The binder covers a mixed surface of helices and loops on a bacterial asparagine synthetase domain-containing protein, including the stretch at its C-terminal end. All structures and binding outcomes here are predicted from modeled complexes, not measured.

Target: MDICEELRSKLKEATRKNSADAILLSGGLDTSILAFIAQPATAFTVTLKDSQASDLIYSEKVSKLLGIEHKKMEFSVEEALNALPEVIRILETFDLALPNDLSLYFALKLARKNNVCSIMTGDGADELFAGYSYMASLPPKSLKKYISQLSKSWHFSANELGEALGIEVKQPFLDQDFVSFALEISPELKVKGGIGKYILRKSFEDLIPPEIVWRKKEPIEYGSGSNRLRKIIANMVSEEEFQSVKEKTGIKFLNREHSFYYHIYNEVVGKMPQASPSAPSTFTGEGRGEVERCPCCGAGMGKWHCRICGFSRPLKGCL

Starting binder: MTYTKEEIQEKIDKFYKKLYNNDDFDYLGFSRFPYDDDTADVWIEIQAKILGVDIDDLEKFIE

Folding the sequences together gives this model.
């Protein structure tokens, strides 16, 4: 059995073991593959209103091709802003990744509104198959080491959001037997010719139309259109307000958008987590090395990344 | 060394200026790296690639 046949077989079994009532369908590679394998009765896609989101275009192509009932929702900027306190309360973070979490939150709410008890996501595919753009430039040995480390410590907001909304989240790419297989795949097959997820695309190129299977990777927020929220939110904070909160708190906010999330965080969470393994929002999984205070927000963090504020240490001063 | 410490600092400053202005970039690829001393060398390599500098120069910058 060639590697492509084996990959298809392993992913098919992982999908069967992690079966769900529906799927979150972005129209990207990962969820399209899962939809093709699972043939779910219902798919959910959400986008920001008036954003020209590519997820809507590609998810419609997939749902029509497979004959899947496709539930779609556009959320407004006002709806997004009104949801931020609940999302921040659930995730206990003021990270700049929050626009991605908003899209996921609305998709899960739509599923719940439609009486869905379980939903399938594509979580893990980017980590296992070098889907992030920066991974494509890593030497093969470094890539293999990094993917292995990600698989030991990964964290997906879908689990926390699903739990809070009463929906069971199914994640076939995270199935342990599939992960074990995926980790054995040569890194040269994961990135080829500068193309990430190469072996995943190659394995399904005869089953899925080329415009879907070879679709260029976009950051998640561009697919849903939620990236437009960043400038809107930043413009809600004046430069004077931004400088004032930096002085008052001593927090080294990355930009005005970041401080906006902090204001909500301060209202709905209220405390910076202590440097403690038991802190509810610090779900690192590492449990080793020095426990440091984040130079941005003062929360306990590992050496490189703060999960509370999203700070990633520039290398200066870290060692 | 290909880059001086000052040149590396300039590249870091440029990166953070893009964040300050909410310019497009792959924030998730930068902000959610796992913490683990066992992968510190891979972390340095990732940062070097993001900054567009030689890893040896970046290691010396950290010193």
């Amino acid at each position: 059995m060639d590697i492509c046949e084996e990959l298809r077989s392993k992913l098919k079994e992982a999908t069967r073991k992690n079966s769900a009532d529906a799927i979150l369908l972005s129209g990207g590679l990962d969820t399209s593959i899962l939809a093709f394998i699972a043939q779910p009765a219902t798919a959910f896609t959400v986008t920001l209103k008036d954003s020209q989101a590519s997820d809507l275009i590609y998810s419609e192509k997939v749902s029509k091709l497979l004959g899947i009932e496709h539930k779609k929702m556009e959320f407004s900027v006002e709806e997004a802003l009104n949801a931020l306190p609940e999302v921040i309360r659930i995730l206990e973070t003021f990270d700049l990744a929050l626009p991605n979490d908003l899209s996921l939150y609305f998709a899960l709410k739509l599923a719940r509104k439609n009486n869905v008890c379980s939903i399938m996501t594509g979580d893990g595919a980017d980590e296992l198959f070098a889907g992030y753009s920066y991974m494509a430039s890593l030497p093969p040995k470094s890539l293999k080491k990094y993917i292995s480390q990600l698989s030991k410590s990964w964290h997906f907001s879908a689990n926390e959001l699903g739990e809070a909304l009463g929906i069971e989240v199914k994640q076939p790419f995270l199935d342990q037997d599939f992960v074990s297989f995926a980790l054995e795949i040569s890194p040269e097959l994961k990135v080829k010719g500068g193309i990430g997820k190469y072996i995943l695309r190659k394995s399904f190129e005869d089953l899925i139309p080329p415009e879907i299977v070879w679709r260029k990777k976009e950051p998640i927020e561009y697919g849903s259109g939620s990236n437009r929220l960043r400038k809107i939110i930043a413009n809600m904070v004046s430069e004077e307000e931004f400088q004032s909160v930096k002085e008052k708190t001593g927090i080294k906010f990355l930009n005005r958008e970041h401080s906006f999330y902090y204001h909500i965080y301060n209202e709905v969470v209220g405390k910076m987590p202590q440097a403690s393994p038991s802190a509810p929002s610090t779900f690192t999984g590492e449990g080793r090395g020095e426990v440091e205070r984040c130079p941005c927000c003062g929360a306990g963090m590992g050496k490189w990344h703060c999960r509370i504020c999203g700070f990633s240490r520039p290398l200066k001063g870290c060692l | 060394m290909t880059y001086t410490k000052e040149e590396i600092q300039e590249k870091i400053d440029k990166f953070y200026k893009k964040l300050y202005n909410n310019d497009d970039f792959d924030y998730l690829g930068f902000s959610r790296f796992p913490y683990d001393d066992d992968t510190a060398d891979v972390w340095i390599e990732i940062q070097a690639k993001i900054l567009g500098v030689d890893i040896d120069d970046l290691e010396k910058f950290i010193e």

Residues numbered up to 63 are the binder's, and higher numbers are the target's. Each design is compared with the working design, the best so far.

## Design 1

Assume arginine is put in place of Tyr16, in the first helix of the starting binder, which has no reliably modeled position on the target. Is binding predicted to drop?

Prediction: No, it rises sharply, and this becomes the working design. Arg16 hydrogen-bonds to the backbone of the target's Pro314, Leu315 and Cys318 and lies against Gly317 and Leu319. Its long, hydrogen-donating side chain probably anchors the binder on backbone carbonyls.

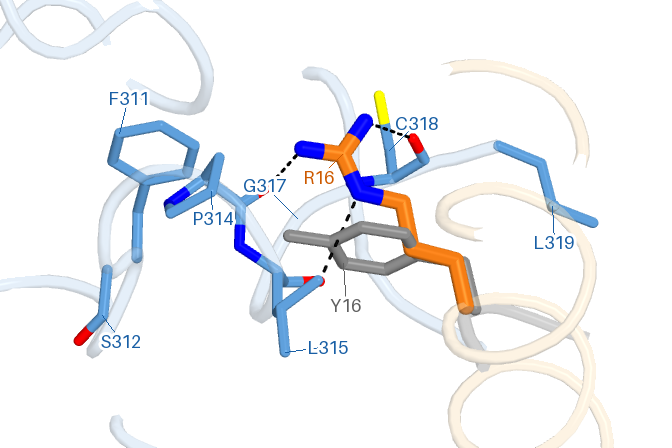
Arginine in place of Tyr16 near Pro314, Leu315 and Cys318, with the old side chain gray, the new orange and target residues blue. Each close-up shows one of several predicted models, with close polar atoms joined by dashes; the discussion ignores those that don't recur across predictions.

## Design 2

Loop residue Asp24 touches and hydrogen-bonds to the target's Tyr222. Is serine in its place better, worse or a tie?

Prediction: A tie, so Asp24 stays. Ser24 still touches Tyr222 without the hydrogen bond, while Asp23 gains a salt bridge to Lys231. The lost bond seems dispensable or compensated.

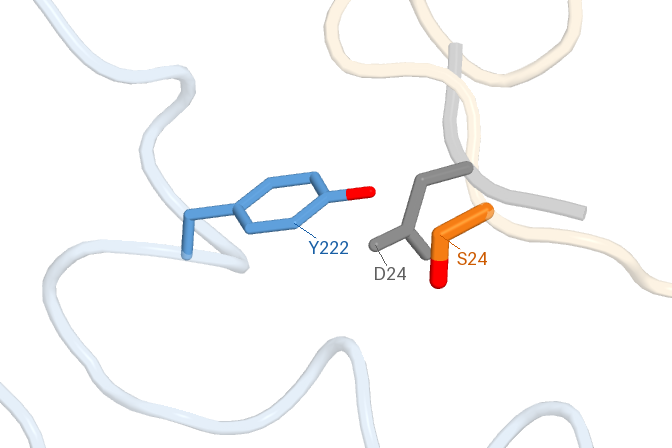
Serine in place of Asp24, beside Tyr222.

## Design 3

Loop residues Phe30, Asp38 and Thr39 contact Asn100, Gln149 and Gln149 respectively, and third-helix Leu51 meets Leu315. Do threonine, tyrosine, glutamate and tryptophan in their places, in that order, improve binding?

Prediction: No, they make it far worse. The binder loses its defined placement, and no single edit can be blamed.

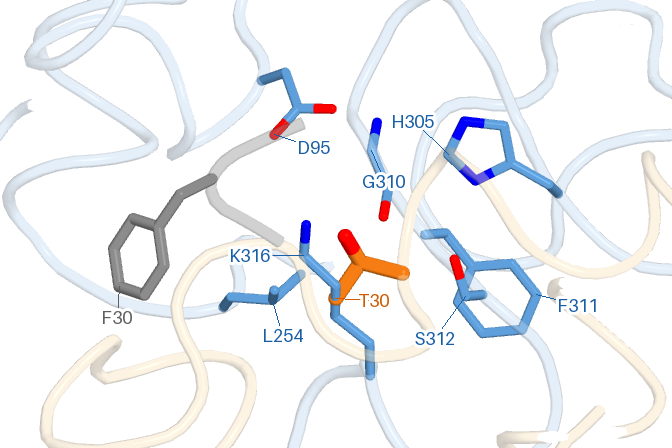
Threonine in place of Phe30, overlaid on the earlier pose near His305, Phe311 and Ser312.

## Design 4

Assume threonine is put in place of Ile50, which rests on Leu315 from the third helix. Is binding predicted to drop?

Prediction: Yes, steeply, and no dependable pose remains. Threonine is smaller and polar, so it probably covers the target's leucine poorly.

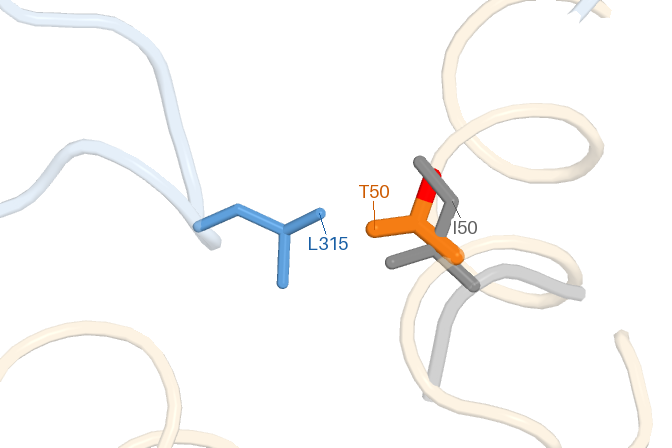
Threonine in place of Ile50, beside Leu315.

## Design 5

In the central loop, Arg32 forms a salt bridge with Asp101, and Tyr35 lies against Trp304, His305 and Ser312. With glutamine in place of Arg32 and asparagine in place of Tyr35, is the design better, worse or tied?

Prediction: Better, and both edits enter the working design. The binder shifts. Gln32 hydrogen-bonds to Glu127 and the His155 backbone and touches Leu150 and Trp154, while Asn35 meets Ser153. Smaller, neutral side chains may let the loop settle, though their separate effects are unknown.

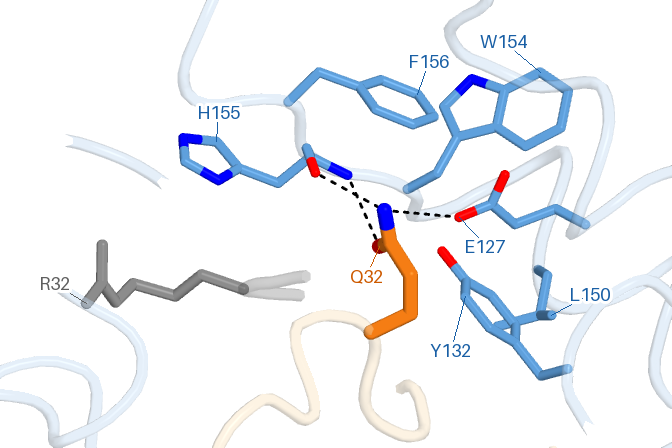
Glutamine in place of Arg32 near Glu127, Trp154 and His155, with the old binder overlaid on the new pose.

## Design 6

Val42, in the third helix, nestles among Leu138, Ser142, Lys145 and Tyr146. Does isoleucine in its place improve binding?

Prediction: No, it makes binding much worse. Ile42 keeps the other neighbors but loses Leu138, and Leu58 leaves Pro314. The site may be too snug for an extra carbon.

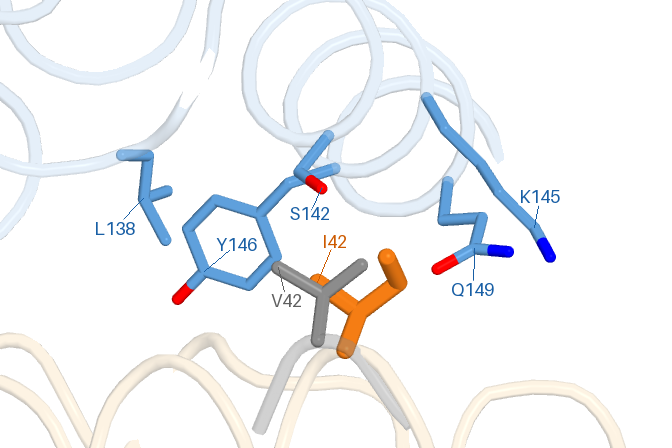
Isoleucine in place of Val42, among Leu138, Ser142, Lys145 and Tyr146.

## Design 7

Assume leucine is put in place of Ser31, a loop residue that only grazes Tyr132 and His155. Is binding predicted to drop?

Prediction: Yes, by a lot. Leu31 merely brushes Ala97, and Tyr27 loses Leu315. In this setting, the added bulk seems to disturb nearby packing for little return.

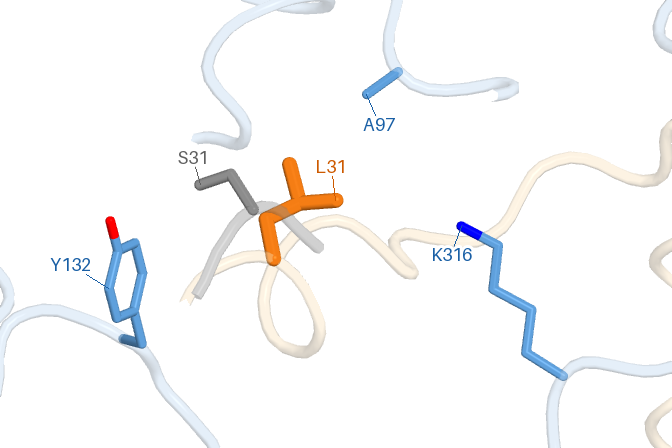
Leucine in place of Ser31, near Ala97, Tyr132 and Lys316.

## Design 8

Glutamate goes in place of both Phe25 and Asp38, and leucine in place of both Ser31 and Ile62. Second-helix Phe25 skims Glu221, Ser31 skims Tyr132 and His155, and Asp38 skims Lys145 and Gln149. Fourth-helix Ile62 rests on Trp304 and Pro314. Better, worse or a tie?

Prediction: Better, and all four edits join the working design. Glu25 meets Asn227, Leu31 meets Asn100, the Glu38 backbone bonds to Gln149, and Leu62 keeps the old contacts. The Gly29 backbone also bonds to Asn100. Leu31 hurt alone, so either its companions accommodate it or they outweigh its cost.

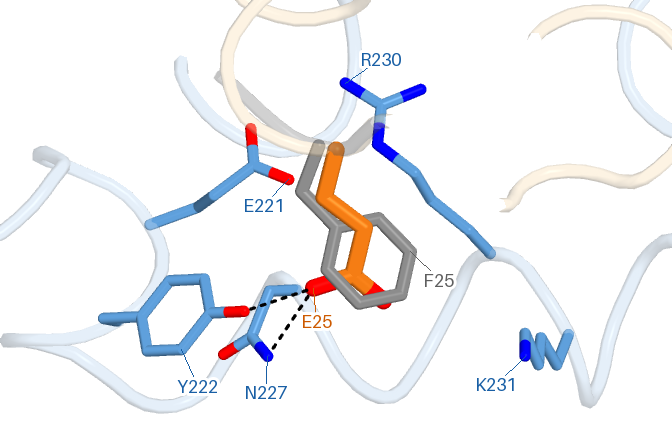
Glutamate in place of Phe25, near Glu221, Asn227, Arg230 and Lys231.

## Design 9

Loop residue Thr39 sits against Gln149. Does isoleucine in its place improve binding?

Prediction: No, binding is far worse. Ile39 adds Tyr146, but Asp37 loses its bond to Trp304 and Asp41 stops packing against Lys145. A larger, nonpolar residue may distort the entry to the third helix.

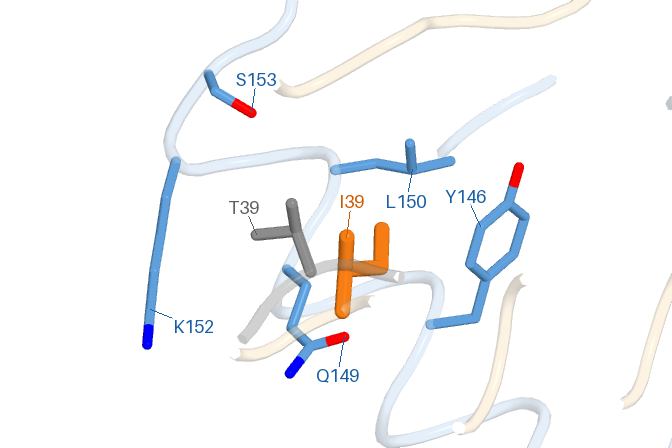
Isoleucine in place of Thr39, near Tyr146 and Gln149.

## Design 10

Assume aspartate is put in place of Ala40, which touches Trp304 from the third helix. Is binding predicted to drop?

Prediction: Yes, it drops. Asp40 gains a salt bridge to Lys303 and a hydrogen bond to Trp304, but Leu28 loses Leu96 and Gly29 loses Asn100. The local gain apparently costs fit elsewhere.

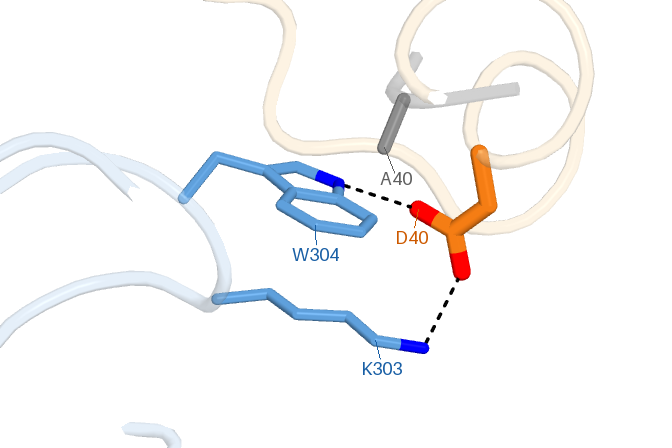
Aspartate in place of Ala40, beside Lys303 and Trp304.

## Design 11

Leucine goes in place of Phe15, phenylalanine of Leu28, tyrosine of Phe30 and aspartate of Leu58. Phe15 contacts Leu315, Leu28 contacts Leu96, Arg230 and Lys316, Phe30 contacts Tyr134, and Leu58 contacts Pro314. Better, worse or a tie?

Prediction: Far worse, with no trustworthy pose. Altering several hydrophobic contacts together probably spoils the fit, but no edit is isolated.

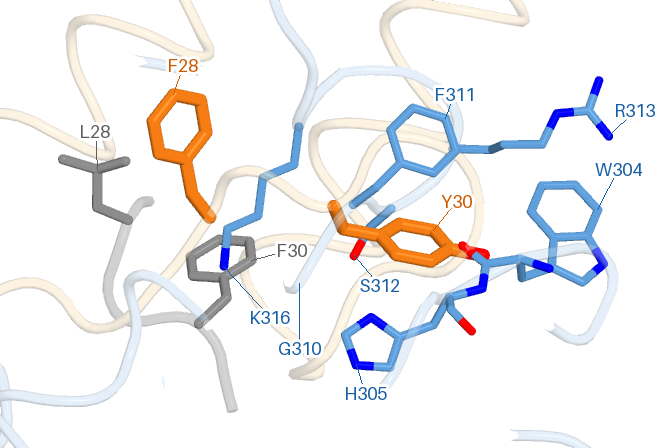
Phenylalanine in place of Leu28 and tyrosine in place of Phe30, overlaid on the earlier pose near Trp304, His305 and Lys316.

## Design 12

Phe15 contacts Leu315, Arg16 grips the target's C-terminal backbone, Glu25 meets Asn227, and Asp37 bonds to Lys303 and Trp304. Do alanine, lysine, aspartate and serine in their respective places improve binding?

Prediction: No, they make it much worse, and the binder moves. Ala15 has no lasting contact, Lys16 and Ser37 make only glancing ones, and Asp25 pairs with Lys217. Losing arginine's hydrogen bonds plausibly contributes, though the edits cannot be separated.

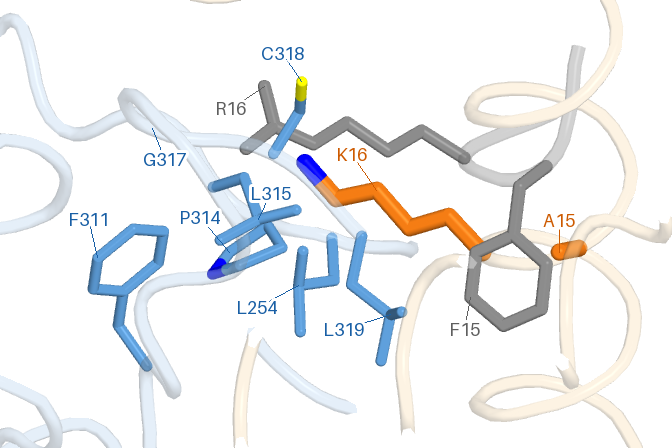
Lysine in place of Arg16 and alanine in place of Phe15, near Pro314, Leu315 and Cys318.

## Design 13

Assume tryptophan is put in place of Lys18, a first-helix residue with no persistent target contact. Is binding predicted to drop?

Prediction: Yes, sharply. Trp18 makes no lasting contact either, yet the binder shifts, losing bonds to Asn255 and Glu257. The contacts do not explain why.

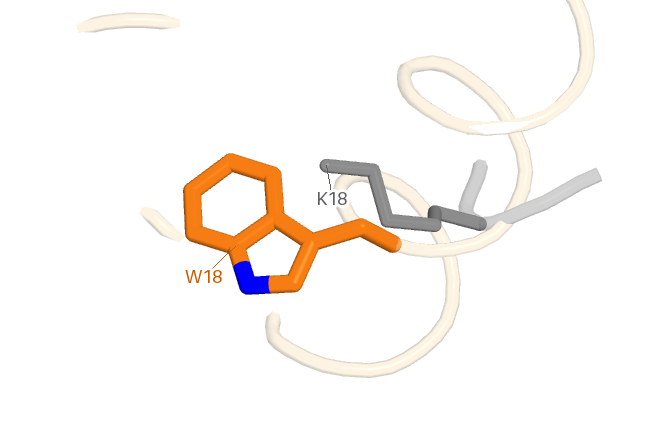
Tryptophan in place of Lys18, with no target residue close enough to draw.

## Design 14

Loop residue Asp37 forms a salt bridge with Lys303 and a hydrogen bond with Trp304. Is proline in its place better, worse or a tie?

Prediction: Far worse. Pro37 holds no stable contact, and Gln32 loses its bond to Glu127. Proline removes the carboxylate and restricts the backbone, and either change could matter.

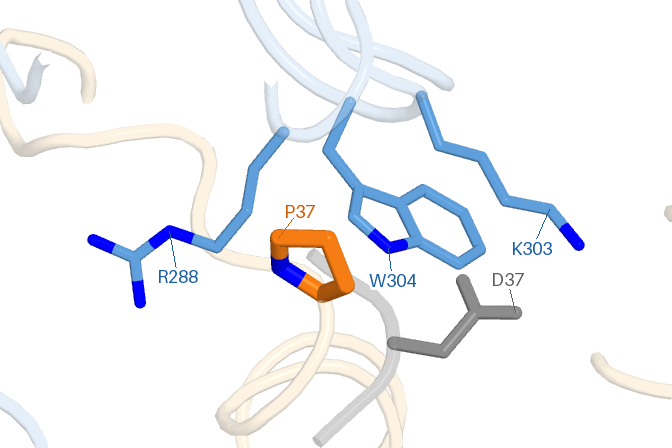
Proline in place of Asp37, near Arg288, Lys303 and Trp304.

## Design 15

Pro34, in the same loop, lies against Trp304. Does serine in its place improve binding?

Prediction: No, it is much worse. The pose changes, Ser34 meets His305 instead, and Tyr27 and Leu28 lose hydrophobic contacts. Proline's ring likely both covers the tryptophan and shapes the loop.

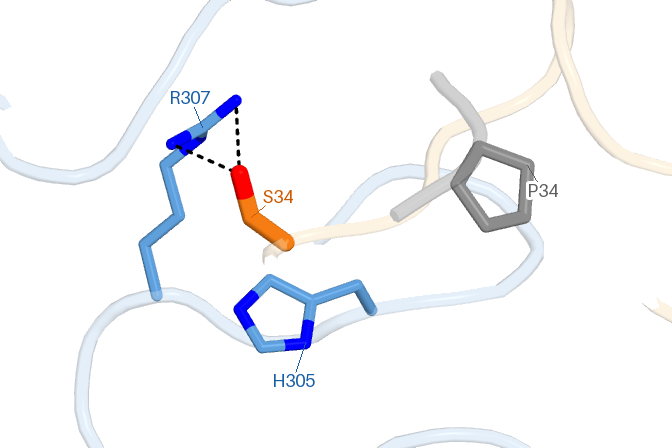
Serine in place of Pro34 near His305 and Arg307, with the old binder overlaid on the new pose.

## Design 16

Assume lysine is put in place of Gly29, whose backbone bonds to Asn100 from the second helix. Is binding predicted to drop?

Prediction: Yes, heavily. Lys29 reaches Tyr132, but the Asn100 bond disappears and the shifted binder loses Tyr27's contacts with Leu315 and Lys316. There may be little room for a long side chain.

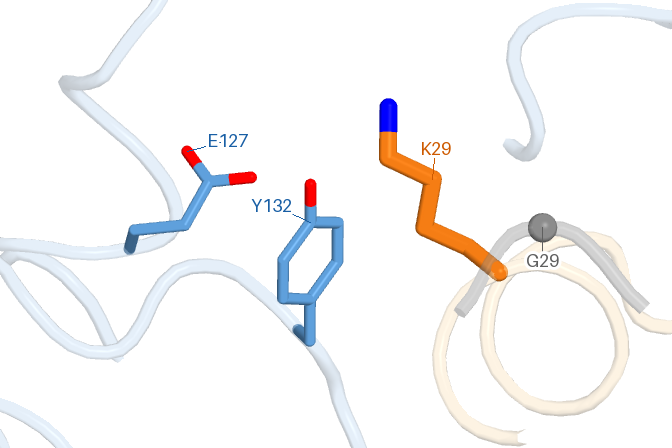
Lysine in place of Gly29 near Glu127 and Tyr132, with the old binder overlaid on the new pose.

## What this target wants

Design 8 is the best overall, predicted to bind far better than the start and with a confidently modeled interface. It carries Arg16, Glu25, Leu31, Gln32, Asn35, Glu38 and Leu62.

Final binder: MTYTKEEIQEKIDKFRKKLYNNDDEDYLGFLQFPNDDETADVWIEIQAKILGVDIDDLEKFLE

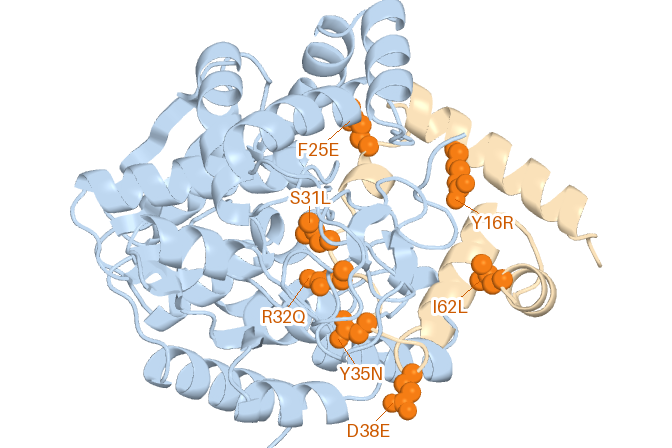
The final complex, with the target pale blue, the binder pale orange and side chains changed from the start as orange spheres.

The predictions favor arginine at 16 to bond with the target's C-terminal backbone, and hydrophobic cover for Leu315 and Pro314 from Ile50, alongside Phe15, Leu51 and Leu58. Around Trp304 they favor proline at 34, small alanine at 40, and aspartate at 37, which also pairs with Lys303. Neutral amides at 32 and 35 are favored as a pair, and Leu31 is seen to fare well only with the edits at 25, 38 and 62.

They disfavor added bulk at Gly29, Thr39 and Val42, a polar residue at 50, and tryptophan at 18, even though that position lies off the interface. A new contact offers little when it unsettles the rest of the modeled fit.